# Reading a helix-and-loop site on an Lrp/AsnC regulator, one edit at a time

The most distinctive feature of this site is an aspartate near the end of a helix. It carries a negative charge, it can hydrogen bond, and it sits beside greasy neighbors, so a binder has to satisfy both polar and apolar chemistry in a small space. The target is an Lrp/AsnC family leucine-responsive transcriptional regulator from Pedobacter duraquae, and the binder is a nanobody. Structures and outcomes alike are computed, not measured: a model generated each interface, and scoring those interfaces gave the predicted effects on binding. Whether any of these designs really binds is unknown.

Target sequence: MITQSESTMSKKQEKLDQTDIDILNILQEDGSKTQKEIAGILRRPISGIYDRLKKLERLCGIDRYHIKLDRTKFQKSFDVQILVRLKNNDAGAISSFKTMIQDLPSIYECCRMSGSWDFVLKGNFKYVGELRQLIEHDFEKCPLIKRTAQLIILDKVEFSRPVSLDDIDGIGQDTNNFGPAYTRFYKPLTAN

Starting nanobody: EVQLQASGGGLVQAGGSLRLSCAASGSIRSFDILAWYRQSPGKERELVAKSLLDYNEYADSVKGRFTISNDAAKNTVDLQMNSLKPEDTAVYYCNAYRFRSSRGSGPSYDVWGQGTQVTVSS

Backbone model:
Amino acid sequence: MITQSESTMSKKQEKLDQTDIDILNILQEDGSKTQKEIAGILRRPISGIYDRLKKLERLCGIDRYHIKLDRTKFQKSFDVQILVRLKNNDAGAISSFKTMIQDLPSIYECCRMSGSWDFVLKGNFKYVGELRQLIEHDFEKCPLIKRTAQLIILDKVEFSRPVSLDDIDGIGQDTNNFGPAYTRFYKPLTAN
Amino acid sequence: EVQLQASGGGLVQAGGSLRLSCAASGSIRSFDILAWYRQSPGKERELVAKSLLDYNEYADSVKGRFTISNDAAKNTVDLQMNSLKPEDTAVYYCNAYRFRSSRGSGPSYDVWGQGTQVTVSS
């Protein structure tokens, strides 16, 4: 491993080294790993892992730790994609739509689209009447919306794919690859 | 319960201006859509202007002449009416609408104020 000189100390603090990459790969596999467990796996002091985690949260956008609940254990509901076309596509209308959507608790994702639709929303609804209230009454009165289309999601195939850290261009890390032991865990199941 | 009160109507000559104001007993920011409607004698109530956040929509007959705005400090939604014409003569009503699907929706979701008369003479 080539160590960076003191003249690059500020740049080194902005870069990920192999230990940082190893931490990220451990967390991508199991986000519930504690600092103590990570330190044990990597054979490093806990204090060093803590400092690196603080850096990684700042630099790499580690979002949050979440639990996944089995929705079928609680209440029947269904997911819908809602396609939205606005009456006007200027920056003010776009900004106002994005703000309005965030105050609708049934909507959990909003993506701006290219093409003939301006947005796609994903929402979760307990019953059809809840969806109809949103579309036929609230959205119907909304001055921003020209038209919508609703696509009920009949089935969902969910799987997790880790971010590849083998070649990290935009962060400036180029001296090491993830070690062979971790490469096996991050290859797609269908790959030979 | 939120109540709306419209004011600022009156008699004005064609080409003149008026500013209508609608005061709310609760925060107007709790509503999603603020609007002005009008009703001429013998006609149905019609939309004049709507506002959602910074986006405004106007009836074709008033575009370029009327401006809807809100004033958070005064807790009002206003309608500036310029270049008034006799066909603008009507009772003007303010309206506030809160999405029933919104977080924290209150009991008042479609609230109307009392009307204020605007008369534009030839």

Residues are numbered sequentially along each chain as shown. The aspartate is the target's D138. In the starting design, the binder's CDR3 gathered around it: Y97 and S101 hydrogen bonded to it through their side chains, R100 and S101 through their backbones, and F99 packed against it. CDR2 covered a more apolar stretch, with L52, L53 and Y55 spread over the target's M100, A93, P143 and L144. At the edge, the binder's E57 formed a salt bridge with the target's K87.

Each design below changed the best design so far, called the incumbent.

## F99Y/R100L

Both edits fell in CDR3. F99 packed on the target's M100 and D138. R100 lay against Q133, and its backbone hydrogen bonded to D138.

This design underperformed the incumbent in silico, so neither edit was kept. Y99 held on to M100 and D138 and added L104, but L100 made only slight contact with D138 and lost Q133. Leucine has no polar group to offer Q133, which may have contributed, though the pair can't be separated.

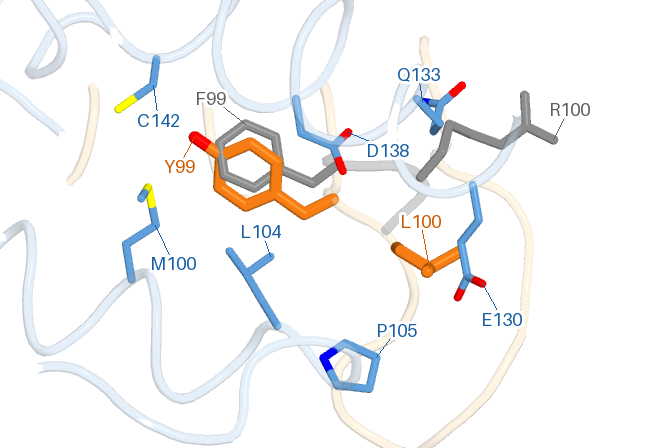
F99Y/R100L beside the target's M100, Q133 and D138, with the old side chains in gray, the new ones in orange and the target's residues in blue. In every panel, a dashed line is a polar contact in that particular model; the description keeps to bonds found in a majority of the models.

## Y55T/R100K

Y55, in CDR2, packed on the target's N88, A93, P143 and L144. R100 again contributed its packing on Q133 and its backbone hydrogen bond to D138.

The model put this design far behind, and the incumbent stayed. It gave no trustworthy placement for either new residue, so the new contacts can't be read. Threonine is much smaller than tyrosine and has no ring, so it probably covered that patch poorly. What the lysine contributed is unclear.

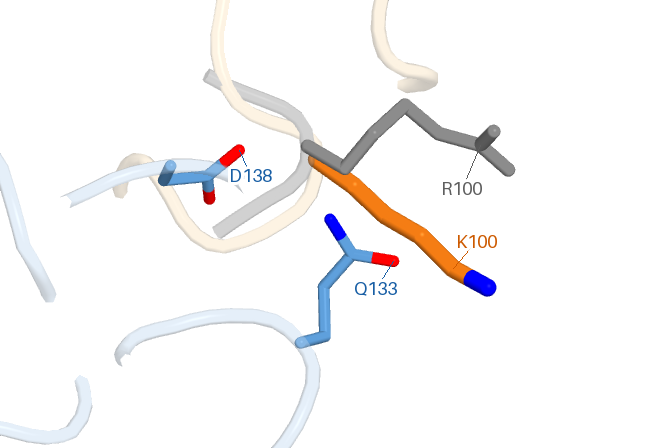
R100K laid onto the earlier design's pose, near the target's Q133 and D138.

## Y55E/E57F

These CDR2 edits changed the Y55 contacts just described and, two positions along, E57, which paired with the target's K87 and packed on P143.

Predicted binding was sharply reduced, and both edits were dropped. Neither new side chain was placed with confidence. A likely reason is that the design put a charge where an aromatic ring had covered apolar residues, and removed the charge that had answered K87.

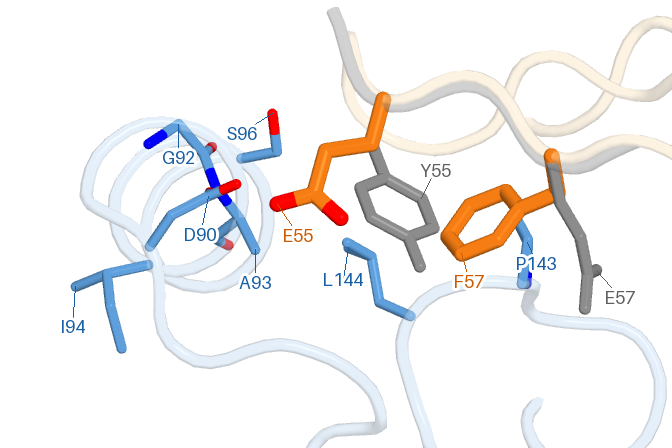
Y55E/E57F laid onto the earlier design's pose, near the target's A93, P143 and L144.

## F99K

Here F99 changed alone. Its ring had packed on the target's M100 and D138.

The edit was predicted to be very harmful, and the incumbent kept its phenylalanine. The interface around K99 was too uncertain to interpret. An attraction between lysine and the acidic D138 might have been expected to help, but it evidently wasn't enough in the model. The loss of an aromatic surface against M100 is a plausible cause.

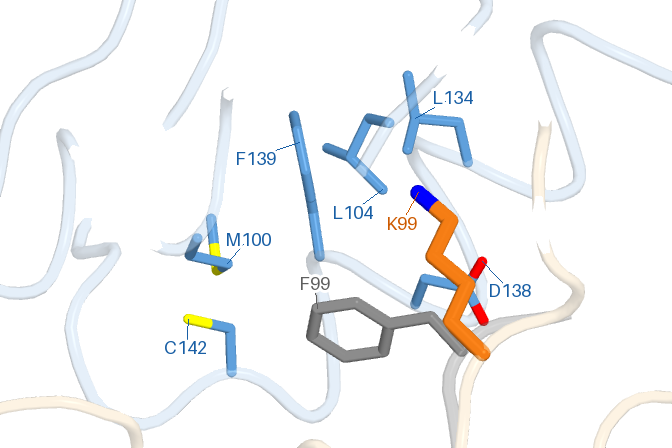
F99K laid onto the earlier design's pose, near the target's M100, L104 and D138.

## L53E/E57R

L53, in CDR2, packed on the target's S96 and T99. E57 held its salt bridge to K87 and its packing on P143.

By the model, this design was much less likely to bind than the incumbent, which remained in place. No dependable contacts emerged for E53 or R57. The arginine would have set one positive charge near another, K87, so repulsion is a reasonable suspect, but the share due to L53E can't be isolated.

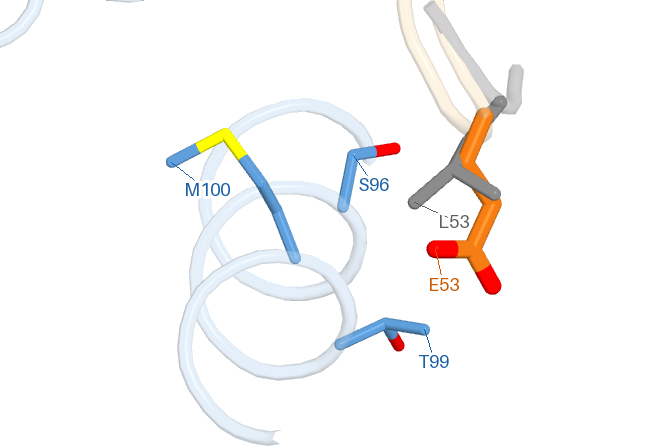
L53E laid onto the earlier design's pose, near the target's S96, T99 and M100.

## S101N/R103P

S101, in CDR3, packed on the target's L134 and hydrogen bonded to D138 through both backbone and side chain. R103 packed on P105 and shared a backbone-to-backbone hydrogen bond with the target's D103.

This design outperformed the incumbent in silico, and both edits were carried forward. N101 kept L134 and the backbone bond to D138, while its side chain now hydrogen bonded to S106. P103 only grazed P105, and the bond to D103 was gone. Nearby, Y97 also packed on D138 and F99 on L104. Asparagine's longer polar side chain may explain the reach to S106, but the gain belongs to the pair.

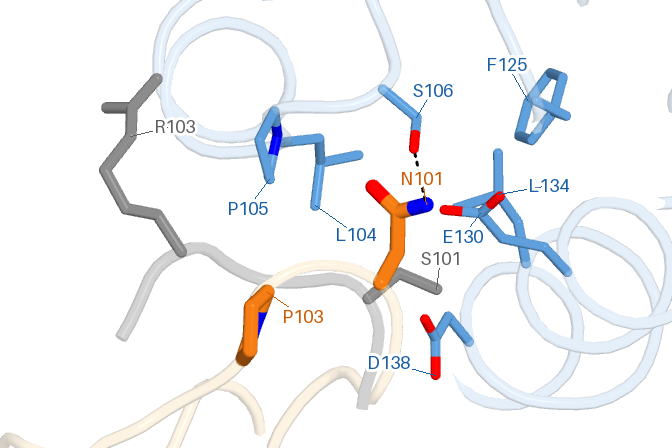
S101N/R103P beside the target's P105, S106, L134 and D138.

## Y97V/N101F

Y97 hydrogen bonded to the target's D138 and packed on both D138 and K141. N101 had the contacts just described, with S106, L134 and D138.

The pair was predicted to weaken binding severely, so the incumbent was unchanged. The model was unsure where either replacement would sit. Neither valine nor phenylalanine has a side chain that can hydrogen bond, so the polar links to D138 and S106 were probably missed.

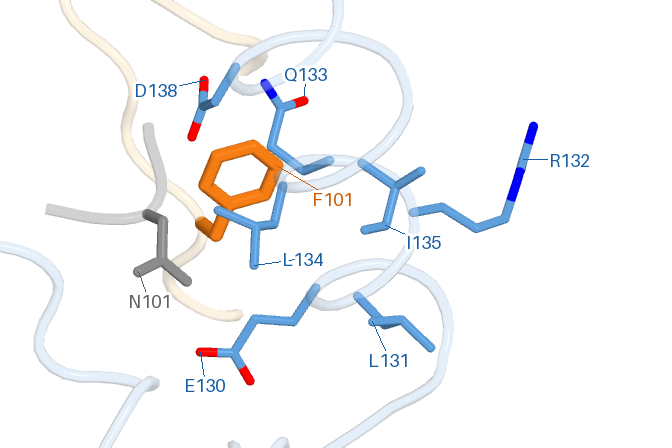
N101F laid onto the earlier design's pose, near the target's Q133, L134 and D138.

## L52F

L52, in the middle of CDR2, packed on the target's M100 and P143. It was the only residue changed.

Predicted binding fell a long way, and leucine stayed. This interface could be read: F52 packed on C142, P143 and L144 but no longer on M100. Around it, Y55 lost A93, E57 lost P143, and the side chain of Y97 bonded to the backbone of H137 instead of to D138. The larger ring may have pushed its neighbors out of place. Even so, some contacts were gained, with F99 reaching C142 and N101 bonding to D138, so the contacts don't fully explain so large a drop.

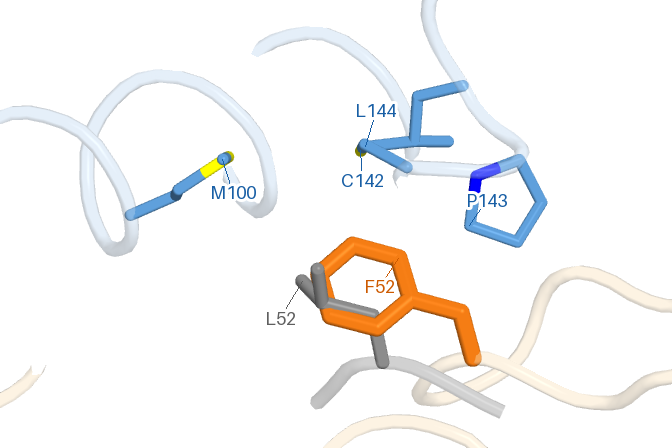
L52F beside the target's M100, C142, P143 and L144.

## S102L

S102, in CDR3, made only light contact with the target's D103, L104 and P105.

The model rated this single edit far less likely to bind, and the serine was retained. L102 did pack on D103 and L104, so it gained contact of its own. The cost appeared elsewhere: Y97 lost both its hydrogen bond to D138 and its packing there, bonding to the backbone of H137 instead, and L52 swapped M100 for L144. A bulkier side chain at this position probably shifted the loop.

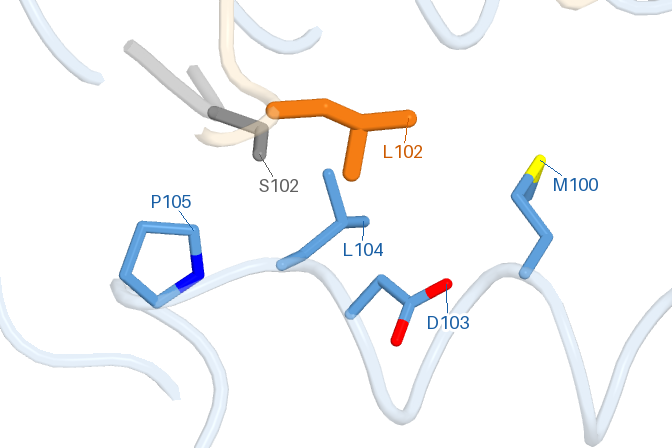
S102L beside the target's M100, D103, L104 and P105.

## Y55K

This time Y55 changed by itself. In the incumbent it hydrogen bonded to the target's N88 and packed on A93, P143 and L144.

The edit was predicted to be strongly harmful, so tyrosine was kept. The modelled contacts of K55 were not reliable enough to describe. A charged chain without a ring is a poor match for a patch made largely of alanine, proline and leucine, which fits the result.

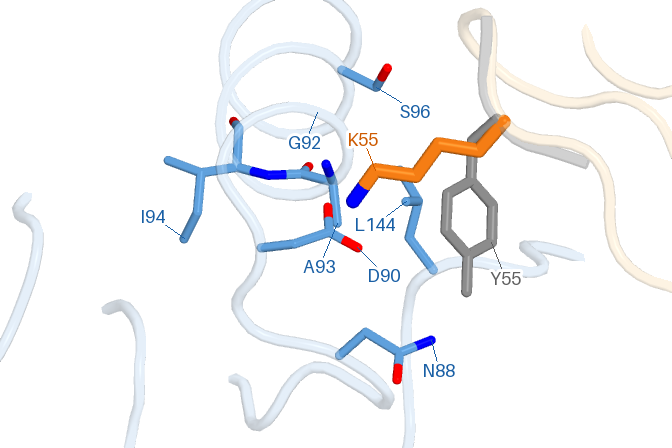
Y55K laid onto the earlier design's pose, near the target's N88, A93 and L144.

## E57F/Y97G

E57 formed the salt bridge with the target's K87 and packed on P143. Y97 bonded to D138 and packed on D138 and K141.

Predicted binding dropped heavily, and neither edit was adopted. No firm pose was available for F57 or G97. Phenylalanine can't pair with K87's charge, and glycine has no side chain with which to reach D138 or K141. Either loss could matter, and this design doesn't tell them apart.

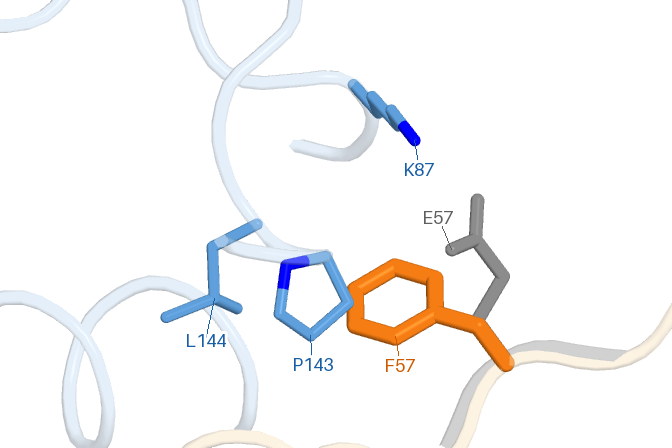
E57F laid onto the earlier design's pose, near the target's K87, P143 and L144.

## Y97L/S102T

Y97 had the same contacts with the target's D138 and K141. S102 still touched D103, L104 and P105 only lightly.

This design trailed the incumbent by a wide margin in silico and was set aside. The positions of L97 and T102 were left unresolved. Leucine offers bulk but no hydrogen bond for D138, a likely weakness, though the threonine may also have played a part.

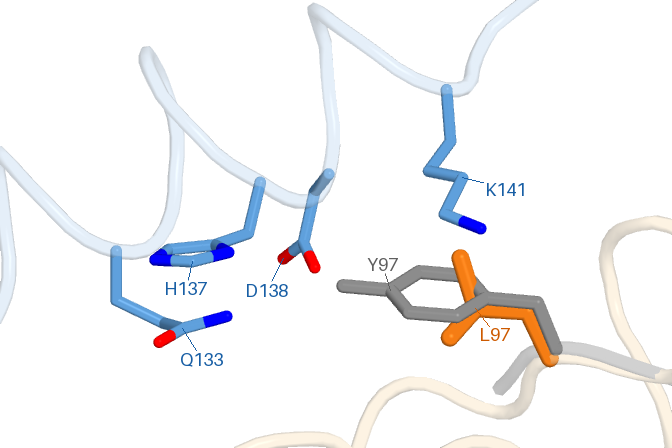
Y97L laid onto the earlier design's pose, near the target's H137, D138 and K141.

## R100H

In the incumbent, the side chain of R100 hydrogen bonded to and packed on the target's Q133, while its backbone bonded to D138.

By the model, the histidine design was more likely to bind, and it became the incumbent. H100 kept its packing on Q133 and the backbone bond to D138, and its side chain now hydrogen bonded to D138 as well, in place of Q133. A compact, polar ring may suit this spot better than a long, flexible chain.

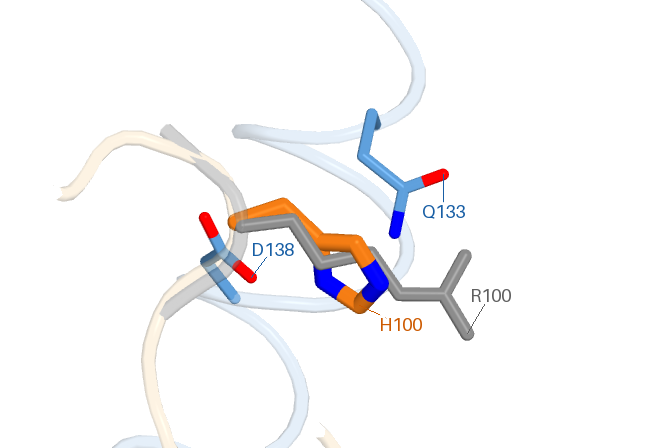
R100H beside the target's Q133 and D138.

## D32N/P103W

D32, in CDR1, had no steady contact with the target. P103, in CDR3, packed on the target's P105.

Predicted binding improved, and both edits joined the incumbent. N32 still made no steady contact. W103 packed on D103 and P105, and its side chain hydrogen bonded to the backbone of D103. Tryptophan's large aromatic surface and polar group offer a plausible reason, but the effect of D32N was never tested separately.

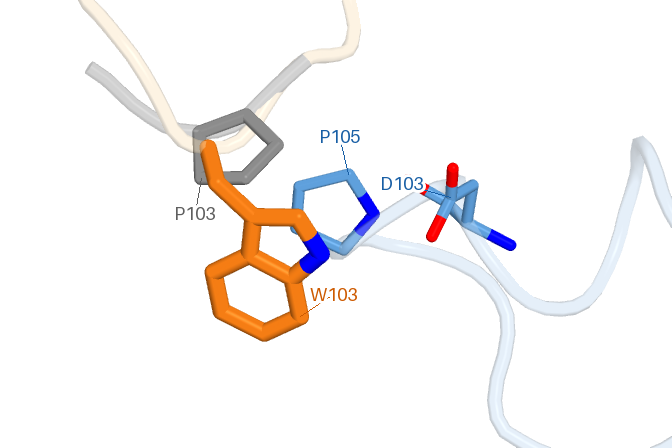
P103W beside the target's D103 and P105.

## I33H/H100K

I33, in CDR1, packed on the target's K141 and P143. H100 packed on Q133 and bonded to D138 through its backbone.

The pair was predicted to weaken binding greatly, and the incumbent stood. Neither H33 nor K100 received a confident placement. Histidine is more polar than isoleucine and so may suit P143 less well, but the lysine could equally be to blame.

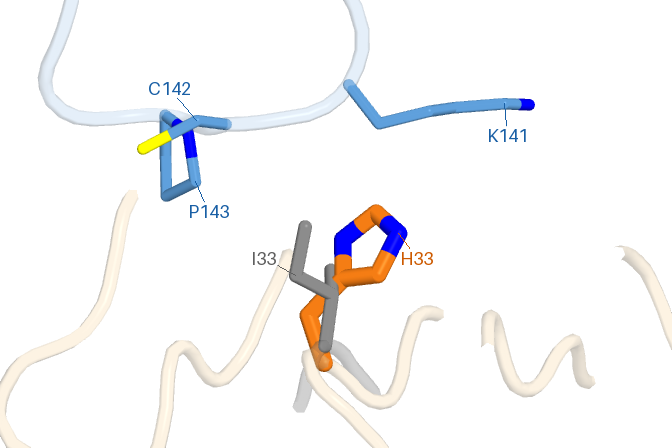
I33H laid onto the earlier design's pose, near the target's K141, C142 and P143.

## The best design overall

The overall best was the D32N/P103W design, which also carried N101 and H100. It was predicted to be far more likely to bind than the starting nanobody.

Final nanobody: EVQLQASGGGLVQAGGSLRLSCAASGSIRSFNILAWYRQSPGKERELVAKSLLDYNEYADSVKGRFTISNDAAKNTVDLQMNSLKPEDTAVYYCNAYRFHNSWGSGPSYDVWGQGTQVTVSS

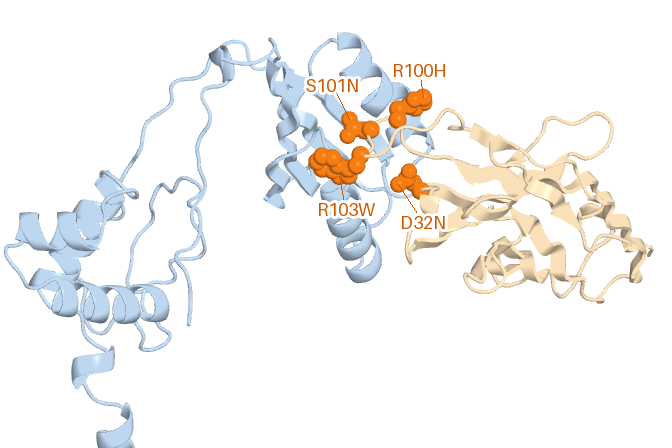
The whole final complex, with the target in pale blue, the binder in pale orange and the side chains that differ from the start as orange spheres.

## What this target wants from a binder

The predictions favor a CDR3 that meets D138 with polar groups while covering the apolar residues around it. Y97 does both, and valine, glycine and leucine there all came with large losses, though always alongside another edit. Position 99 favors an aromatic: lysine failed alone, while tyrosine kept its contacts in a design that fared worse. At 100, histidine was favored on its own. Leucine and lysine appeared only in losing pairs. Asparagine at 101 reaches S106, and tryptophan at 103 covers P105, but each arrived with a partner edit. Position 102 favors a small residue, since leucine was costly despite touching more of the target.

In CDR2, the predictions favor tyrosine at 55, over A93, P143 and L144. Lysine failed there alone, and threonine and glutamate failed in pairs. Leucine suits 52, where a larger ring was unfavorable. An acid at 57 answers K87, and phenylalanine and arginine both fared badly there, always in company. Evidence for keeping leucine at 53 and isoleucine at 33 is thinner, from one paired design each. K50, whose side chain bonds to the backbone of K141, was never varied.

What to avoid, then, is lysine at 55 or 99, and extra bulk at 52 or 102. More contact at one position didn't guarantee a better prediction when neighboring residues lost their hold on M100 or D138.